# Designing a minibinder for a Streptomyces Imm52 family immunity protein

A loop phenylalanine, set between a glutamine and an alanine, is the most distinctive residue of this site on the target, an Imm52 family immunity protein from Streptomyces. The site also spans strands that mix nonpolar and charged side chains.

Target sequence: MERLVRGFWGPRPETEAEVATRCVGFLTRLGAIFPGLPTKWHGVRDQGSETIVPADADAVAAHLRAVAGDGNDPSAVGHRIALYATAAEHTAIDIAGNAGGRPQFAPHAIVVQVDGPGGDDRALLATLRALAEEWDIDWGDVTDDDLMDELEDAGLDPGSPTAGRALFLSRGRAARVSGAPLPVGAEPAPHAGAILDLSSLQSTEAVVAVNRSLEATGALQPLPRPMTGPKLPAP

Starting minibinder, 84 residues: MKELDEEDKEMLREVFKSFPFSVVAEKAEELVDVIVEAAENGLTVDEAREAVLEKIEDELGVKTSKYHYKLDFIVAYLREKEEE

Structure prediction before any mutation:
Amino acid sequence: MERLVRGFWGPRPETEAEVATRCVGFLTRLGAIFPGLPTKWHGVRDQGSETIVPADADAVAAHLRAVAGDGNDPSAVGHRIALYATAAEHTAIDIAGNAGGRPQFAPHAIVVQVDGPGGDDRALLATLRALAEEWDIDWGDVTDDDLMDELEDAGLDPGSPTAGRALFLSRGRAARVSGAPLPVGAEPAPHAGAILDLSSLQSTEAVVAVNRSLEATGALQPLPRPMTGPKLPAP
Amino acid sequence: MKELDEEDKEMLREVFKSFPFSVVAEKAEELVDVIVEAAENGLTVDEAREAVLEKIEDELGVKTSKYHYKLDFIVAYLREKEEE
Repeated sequence: MERLVRGFWGPRPETEAEVATRCVGFLTRLGAIFPGLPTKWHGVRDQGSETIVPADADAVAAHLRAVAGDGNDPSAVGHRIALYATAAEHTAIDIAGNAGGRPQFAPHAIVVQVDGPGGDDRALLATLRALAEEWDIDWGDVTDDDLMDELEDAGLDPGSPTAGRALFLSRGRAARVSGAPLPVGAEPAPHAGAILDLSSLQSTEAVVAVNRSLEATGALQPLPRPMTGPKLPAP
Repeated sequence: MKELDEEDKEMLREVFKSFPFSVVAEKAEELVDVIVEAAENGLTVDEAREAVLEKIEDELGVKTSKYHYKLDFIVAYLREKEEE
């Protein structure tokens, strides 16, 4: 089963070097989470065009420049990130997203796809914490395509923040959740955020109920469009 | 679905240019046109989503599963516009 760990945030202009620094920090964290993960990643420029990208700031920055030379304007949508590697036990790790731009409508994202035995709930939660720490995200989740389909069938909007098997909320979002009736406690998380570990919930109905409670607080509202900042402000 | 104005088209361009595949980003205007035609033909937002997905995957040869969240942003935007 393919699992997804996703992080999202609004406009935050960053240089190639600043994005590369975040990326290296994140790749280093993944190496501690997934046994046997190499420090050299496959970097994707175009379909079928690949390079080797060491987990090193200069190498990542050079890769981002090379991708920008393919006709993309990083000032608007950010630098494109597409890296993959294989950890022990054939656990495939794919990283895709955009960072360092000023999007007005589509937030930045880093999406990590994990396929294989190494992608257990503990590893995926640790990956979400790493996303939150290194990319300083607004919100993020642990989910999969089947769960997202079930939530949509229940009437939740897949284009808005949702809680899956786990949810990270930045400081401003977390401040809204205080006192909400939830079946799990909020755990402290990077940058004064909070994590909800929902992996113990036994049914889609329970996950839907958490989403409805969080919606009632305003913690799951999308950033207003056009977006002007990286995170939902505190109330 | 409602016909699209210039601000709607700018949003769509932004999303399509954000894909990590140059073949998609270079065809952003054609992908916008798919949605514009869907609106002109009275298709639903879901039908417009499927038409775009079909063009990206079948005609451009790009697998998009981990980037479906970008289509989800489009769908959310267009559904909100219908409620106006």

All structures and outcomes here are computed predictions, not experimental measurements.

That phenylalanine is target F105. Binder helix 1 lays E7, M11 and E14 against it, and E14 hydrogen-bonds to the backbone of target Q104, F105 and A106. In binder helix 4, Y69 rests on target F8, A109 and V111, and F73 on target F8, A106 and P107. Below, residues are the binder's unless marked as the target's.

## Round 1: M11→K, Y69→F

With M11→K and Y69→F, the design ranks about the same. K11 still lies against target F105, probably through its aliphatic stem, and F69 keeps the tyrosine's nonpolar partners, suggesting that the hydroxyl matters little. The start remains the working design.

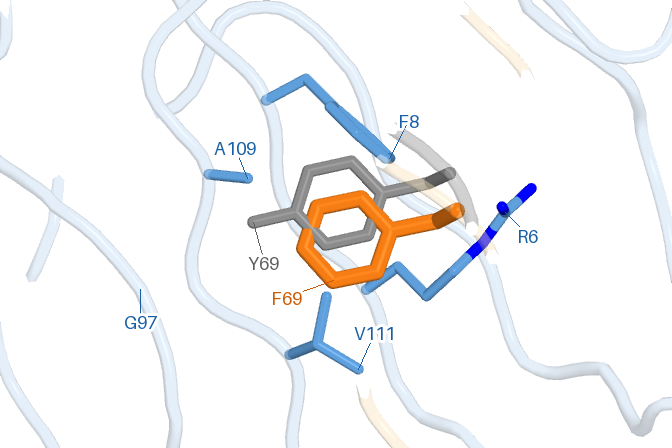
Y69→F beside target F8, A109 and V111, with the old side chain gray, the new one orange and target residues blue. Only one of the repeated predictions is pictured each time, with dashes for its possible hydrogen bonds; only those that persist from model to model count as bonds in the text.

## Round 2: E14→K, P20→V, S22→D, F73→V

Together, E14→K, P20→V, S22→D and F73→V give a large predicted loss. The binder cannot be placed reliably, so its new contacts are unknown. Lysine cannot accept backbone hydrogen bonds as E14 does, and valine lacks the reach of F73. Either could contribute, but neither is isolated.

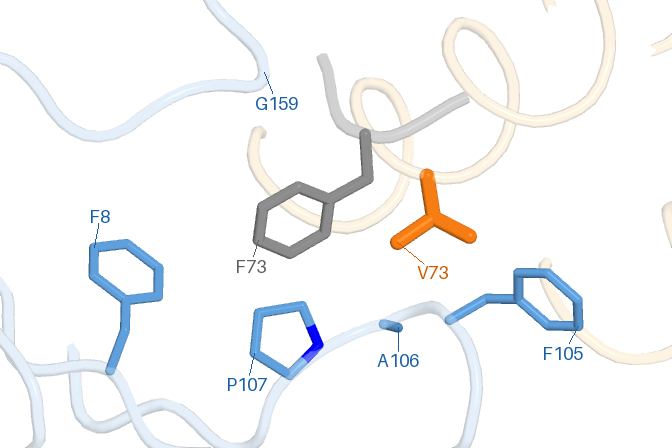
F73→V with target F8, F105, A106 and P107.

## Round 3: F21→I, S22→E

The pair F21→I and S22→E ranks better and becomes the working design. In helix 2, S22 hydrogen-bonds to target D46; the longer E22 forms a salt bridge and a backbone hydrogen bond with target R45 and leans on target R80. These additions may outweigh the like charge of target D46 nearby. Loop residue I21 only grazes target V44 through Q47, and its share is unclear.

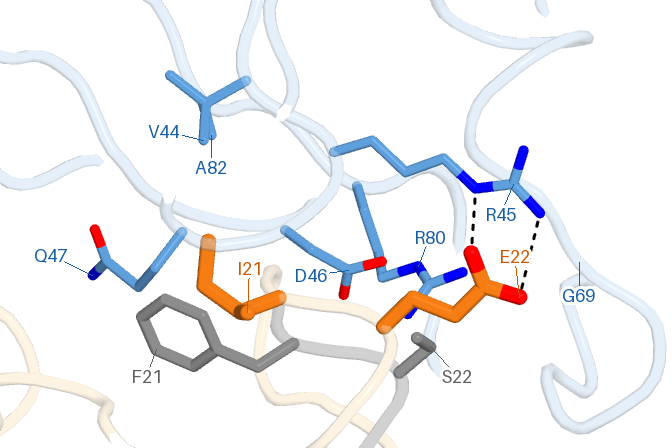
S22→E and F21→I near target V44, R45, D46 and R80.

## Round 4: I21→D, S65→D, Y69→F, F73→G

A predicted loss follows I21→D, S65→D, Y69→F and F73→G. G73 gives up the ring's packing on target A106 and P107, D21 finds no lasting partner, and loop residue D65 brings negative charge near target D145. The binder also shifts, so several causes are plausible.

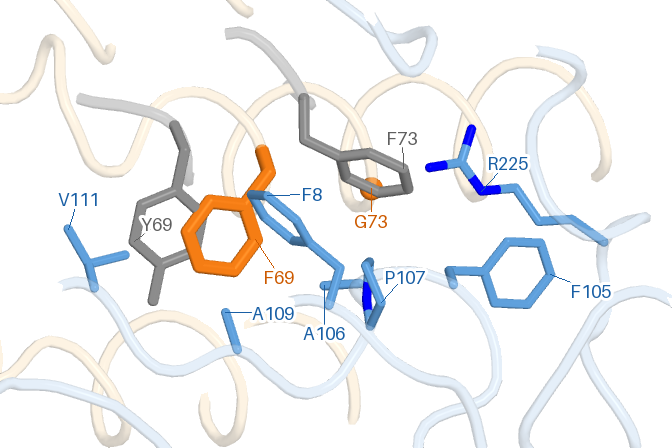
Y69→F and F73→G among target F8, A106, P107 and A109.

## Round 5: E14→R, K17→E, K66→R, E80→V

The variant with E14→R, K17→E, K66→R and E80→V ranks far worse. R66 preserves the salt bridge to target D94, and positions 17 and 80 have little contact to lose. The likeliest cause is R14, which forfeits the hydrogen bonds to the target's F105 loop.

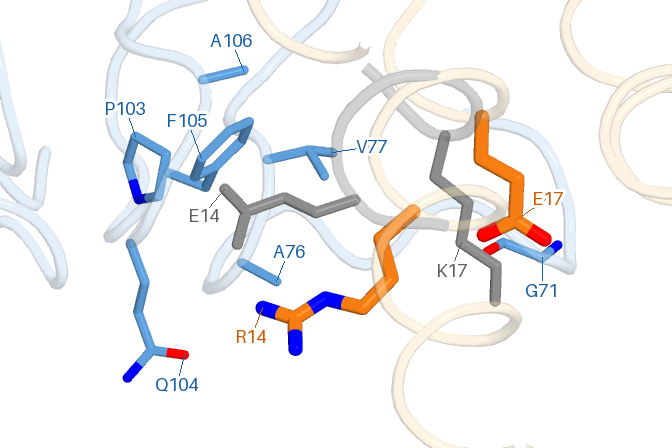
E14→R and K17→E with target V77, Q104, F105 and A106.

## Round 6: E22→N, V62→I

Introducing E22→N and V62→I leaves the ranking essentially unchanged. N22 loses the salt bridge to target R45 but keeps the backbone bond and hydrogen-bonds to target R80, while loop residue I62 settles against target Q47. These changes may offset one another, and neither mutation is kept.

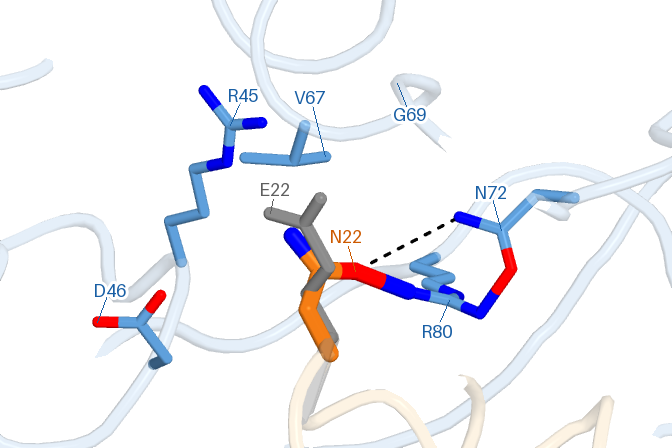
E22→N beside target R45, D46 and R80.

## Round 7: S65→D, H68→W, Y69→F, F73→G

Combining S65→D, H68→W, Y69→F and F73→G produces a large predicted loss. F69 holds its place, but W68 gains no steady partner for its bulk. G73 again uncovers target A106 and P107, and D65 again meets an acid, this time target E2. Lost packing and repulsion probably both count.

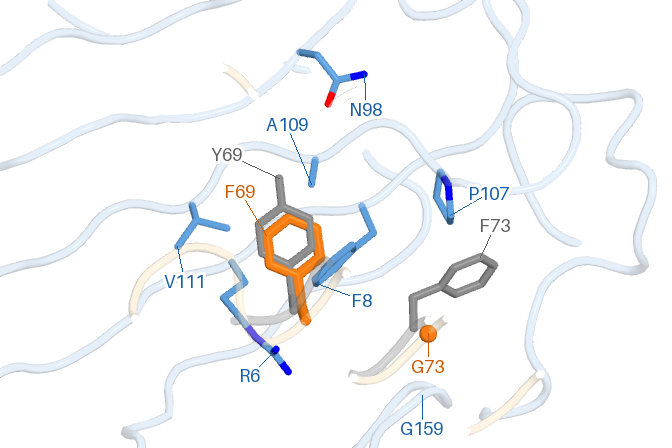
Y69→F and F73→G with target F8, P107, V111 and G159.

## Round 8: I21→Q, E22→Q

With I21→Q and E22→Q, the design ranks worse. Q21 merely brushes target D46. Q22 stays against that aspartate but loses both the salt bridge and the backbone bond to target R45. Since N22 keeps the latter in round 6, backbone pairing or a nonpolar residue at 21 may matter more than charge alone.

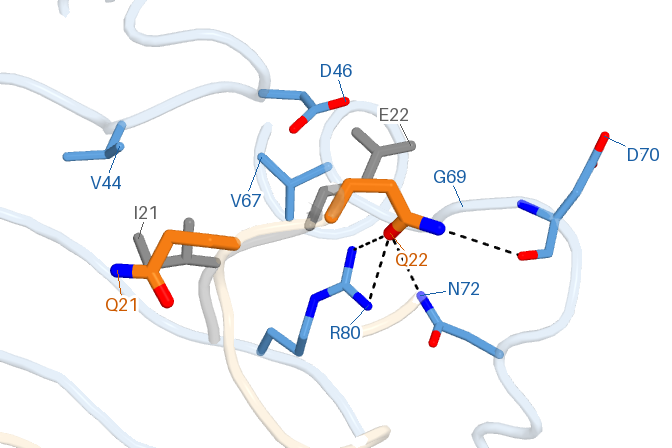
E22→Q and I21→Q near target V44, D46 and R80.

## Round 9: E10→P, E14→I, F19→Q

The set E10→P, E14→I and F19→Q ranks far worse. The I14 side chain cannot hydrogen-bond to the target loop, and P10 leaves target F105 and may distort helix 1. Q19, like F19, only skims target R80. The binder shifts, plausibly because helix 1 has lost its anchor.

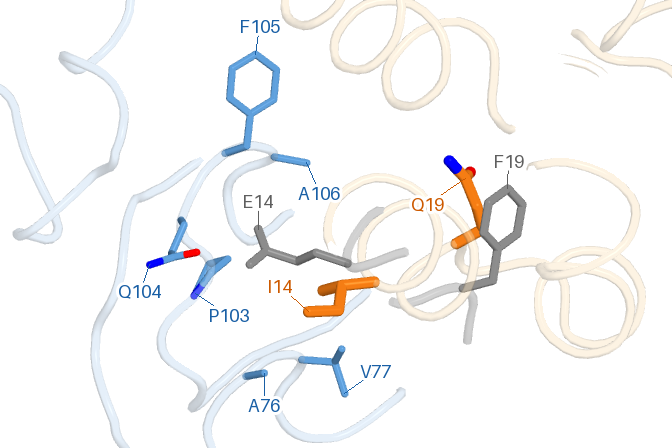
E14→I and F19→Q with target V77, P103, Q104 and F105.

## Round 10: E10→A, F19→H, S65→N, K66→P

A predicted gain comes with E10→A, F19→H, S65→N and K66→P, and all enter the working design. Neutral N65 hydrogen-bonds to target D145 and touches target L4, apparently suiting this acidic area better than aspartate does. P66 trades the salt bridge to target D94 for packing across target D94, A96 and V111. H19 makes a backbone hydrogen bond with target R80, while A10 lets go of target F105. No single mutation can take the credit.

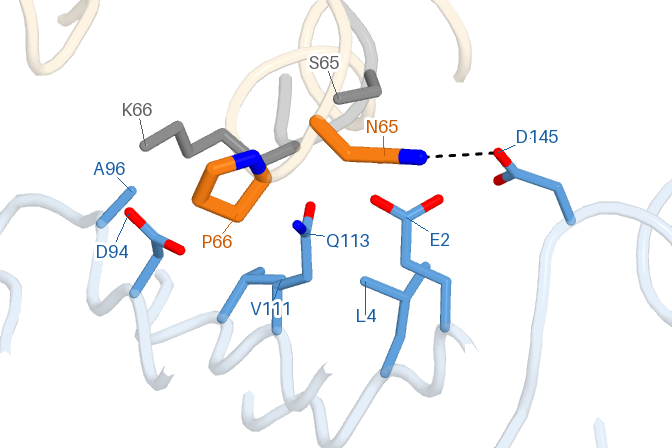
K66→P and S65→N beside target L4, D94, A96, V111 and D145.

## Round 11: M11→L, A25→P, K63→R, F73→Y

Adding M11→L, A25→P, K63→R and F73→Y brings a large predicted loss. L11 and R63 keep their partners, and P25 meets target D70. Y73 leaves target F8 for target F105 and R225, while E14 loses part of its hold on the target loop. The added hydroxyl may disturb that loop, or proline may strain helix 2.

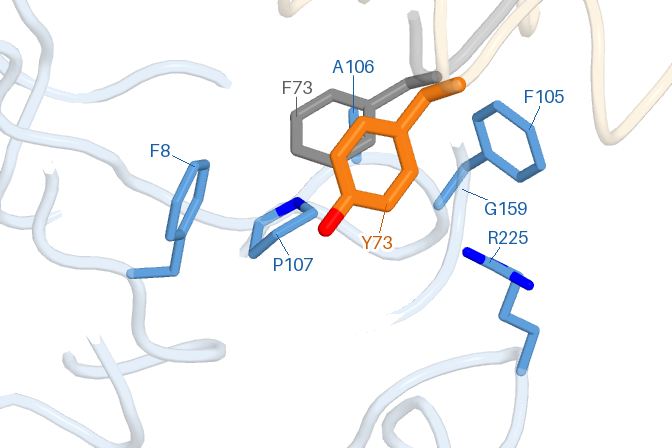
F73→Y among target F8, F105, P107 and R225.

## Round 12: A10→E, L53→K, R79→K

The variant carrying A10→E, L53→K and R79→K ranks better and is carried forward. Restored E10 lies against target F105, as E7 and F73 now do. In helix 4, K79 gives up the salt bridge to target E152, and K53 in helix 3 has no stable target contact. Fuller enclosure of target F105 is a plausible explanation, though not an isolated one.

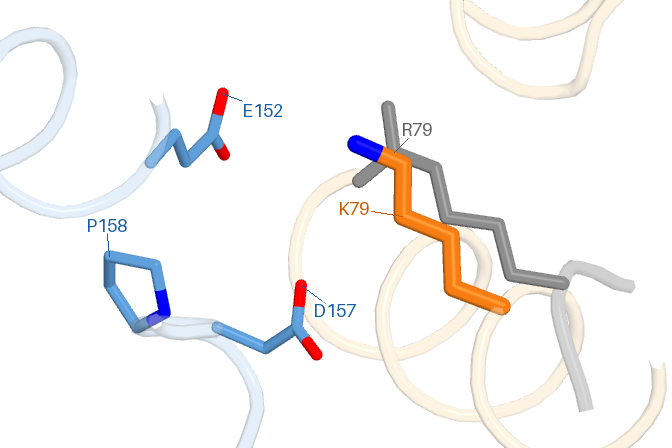
R79→K near target E152, D157 and P158.

## Round 13: K17→N, I21→D

With K17→N and I21→D, the result is a predicted loss. Position 17 in helix 1 stays marginal, but D21 loses isoleucine's light contacts, including target V44 and A82, and neighbouring E22 loses its salt bridge to target R45. An acid may be unwelcome between these nonpolar residues and target D46.

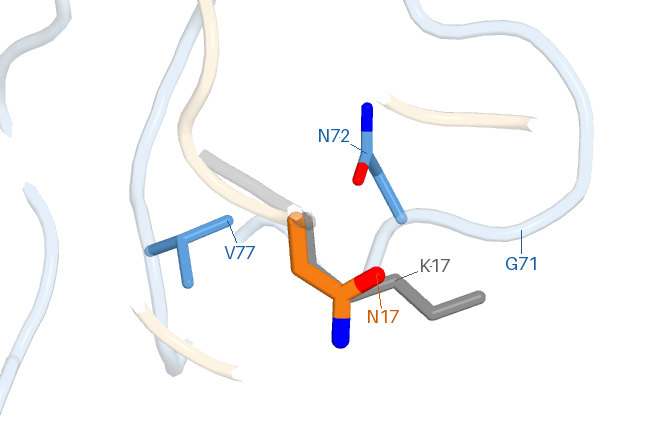
K17→N beside target G71, N72 and V77.

## Round 14: E14→Q, K17→H, F73→L

The combination E14→Q, K17→H and F73→L ranks worse. Q14 retains the hydrogen bonds to the target backbone, which may explain why the loss is milder than with lysine, arginine or isoleucine there. H17 gains contact with target V77. L73 still covers target A106 and P107 but misses target F105 and R225, and E7 and E10 also leave target F105.

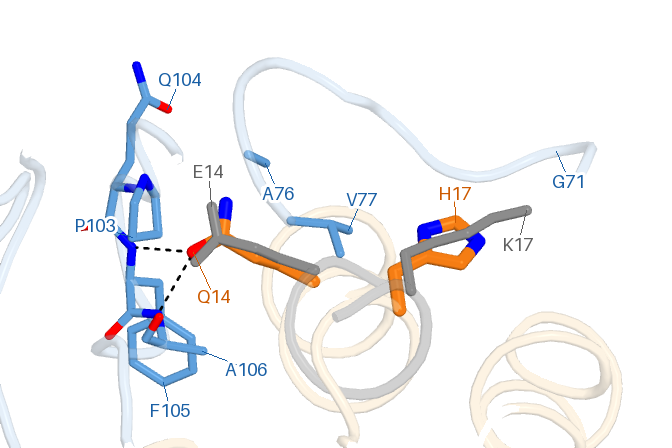
E14→Q and K17→H with target V77, Q104, F105 and A106.

## Round 15: E22→Y, V62→N

Pairing E22→Y with V62→N gives a large predicted loss. Y22 lies against target D46 and R80 but cannot form the salt bridge to target R45, and N62 abandons target Q47. Unlike round 6, both positions give up an interaction, which may explain the different outcome.

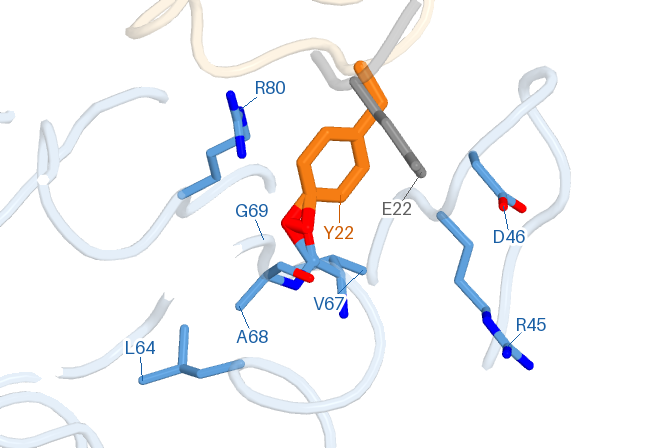
E22→Y near target R45, D46 and R80.

## Round 16: P20→A, A76→G

With P20→A and A76→G, the design ranks far worse. A20 still sits on target A96 and G97, while G76 only grazes target D157 and G159, where alanine rests firmly. The contacts hardly explain so large a loss. Both mutations add backbone freedom, which may loosen the loop and helix 4.

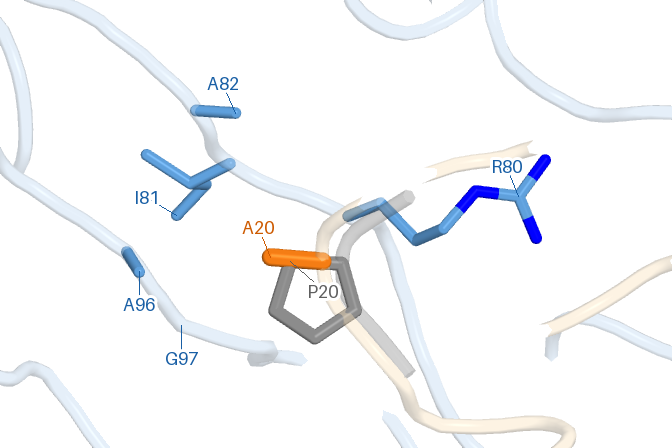
P20→A beside target R80, A82, A96 and G97.

## The final design: F19→H, F21→I, S22→E, L53→K, S65→N, K66→P, R79→K

The working design from round 12 is the best overall. It ranks far better than the start, and its interface is predicted with confidence.

Final sequence: MKELDEEDKEMLREVFKSHPIEVVAEKAEELVDVIVEAAENGLTVDEAREAVKEKIEDELGVKTNPYHYKLDFIVAYLKEKEEE

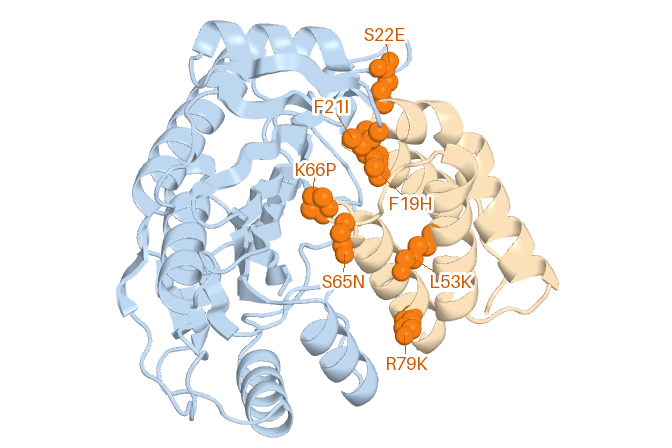
The final complex, with the target pale blue, the binder pale orange and side chains that differ from the start as orange spheres.

## What this target wants

The predictions favor a binder that surrounds target F105 with E7, E10, M11 and F73, and offers that loop's backbone a hydrogen-bond acceptor at 14, preferably glutamate. They favor an aromatic ring at 69 over target F8, A109 and V111, and phenylalanine at 73 over target A106 and P107.

Along the target's strands, the favored combination has prolines at 20 and 66 against target A96, isoleucine at 21, glutamate at 22 facing target R45, and a branched nonpolar residue at 62. Asparagine appears tolerated at 22 alongside I62, and at 65 it suits target D145.

Because the mutations come in groups, these preferences are inferences. The predictions disfavor basic or nonpolar residues at 14, aspartate at 21 or 65, replacing F73, new prolines in helices 1 and 2, and trimming P20 and A76 together.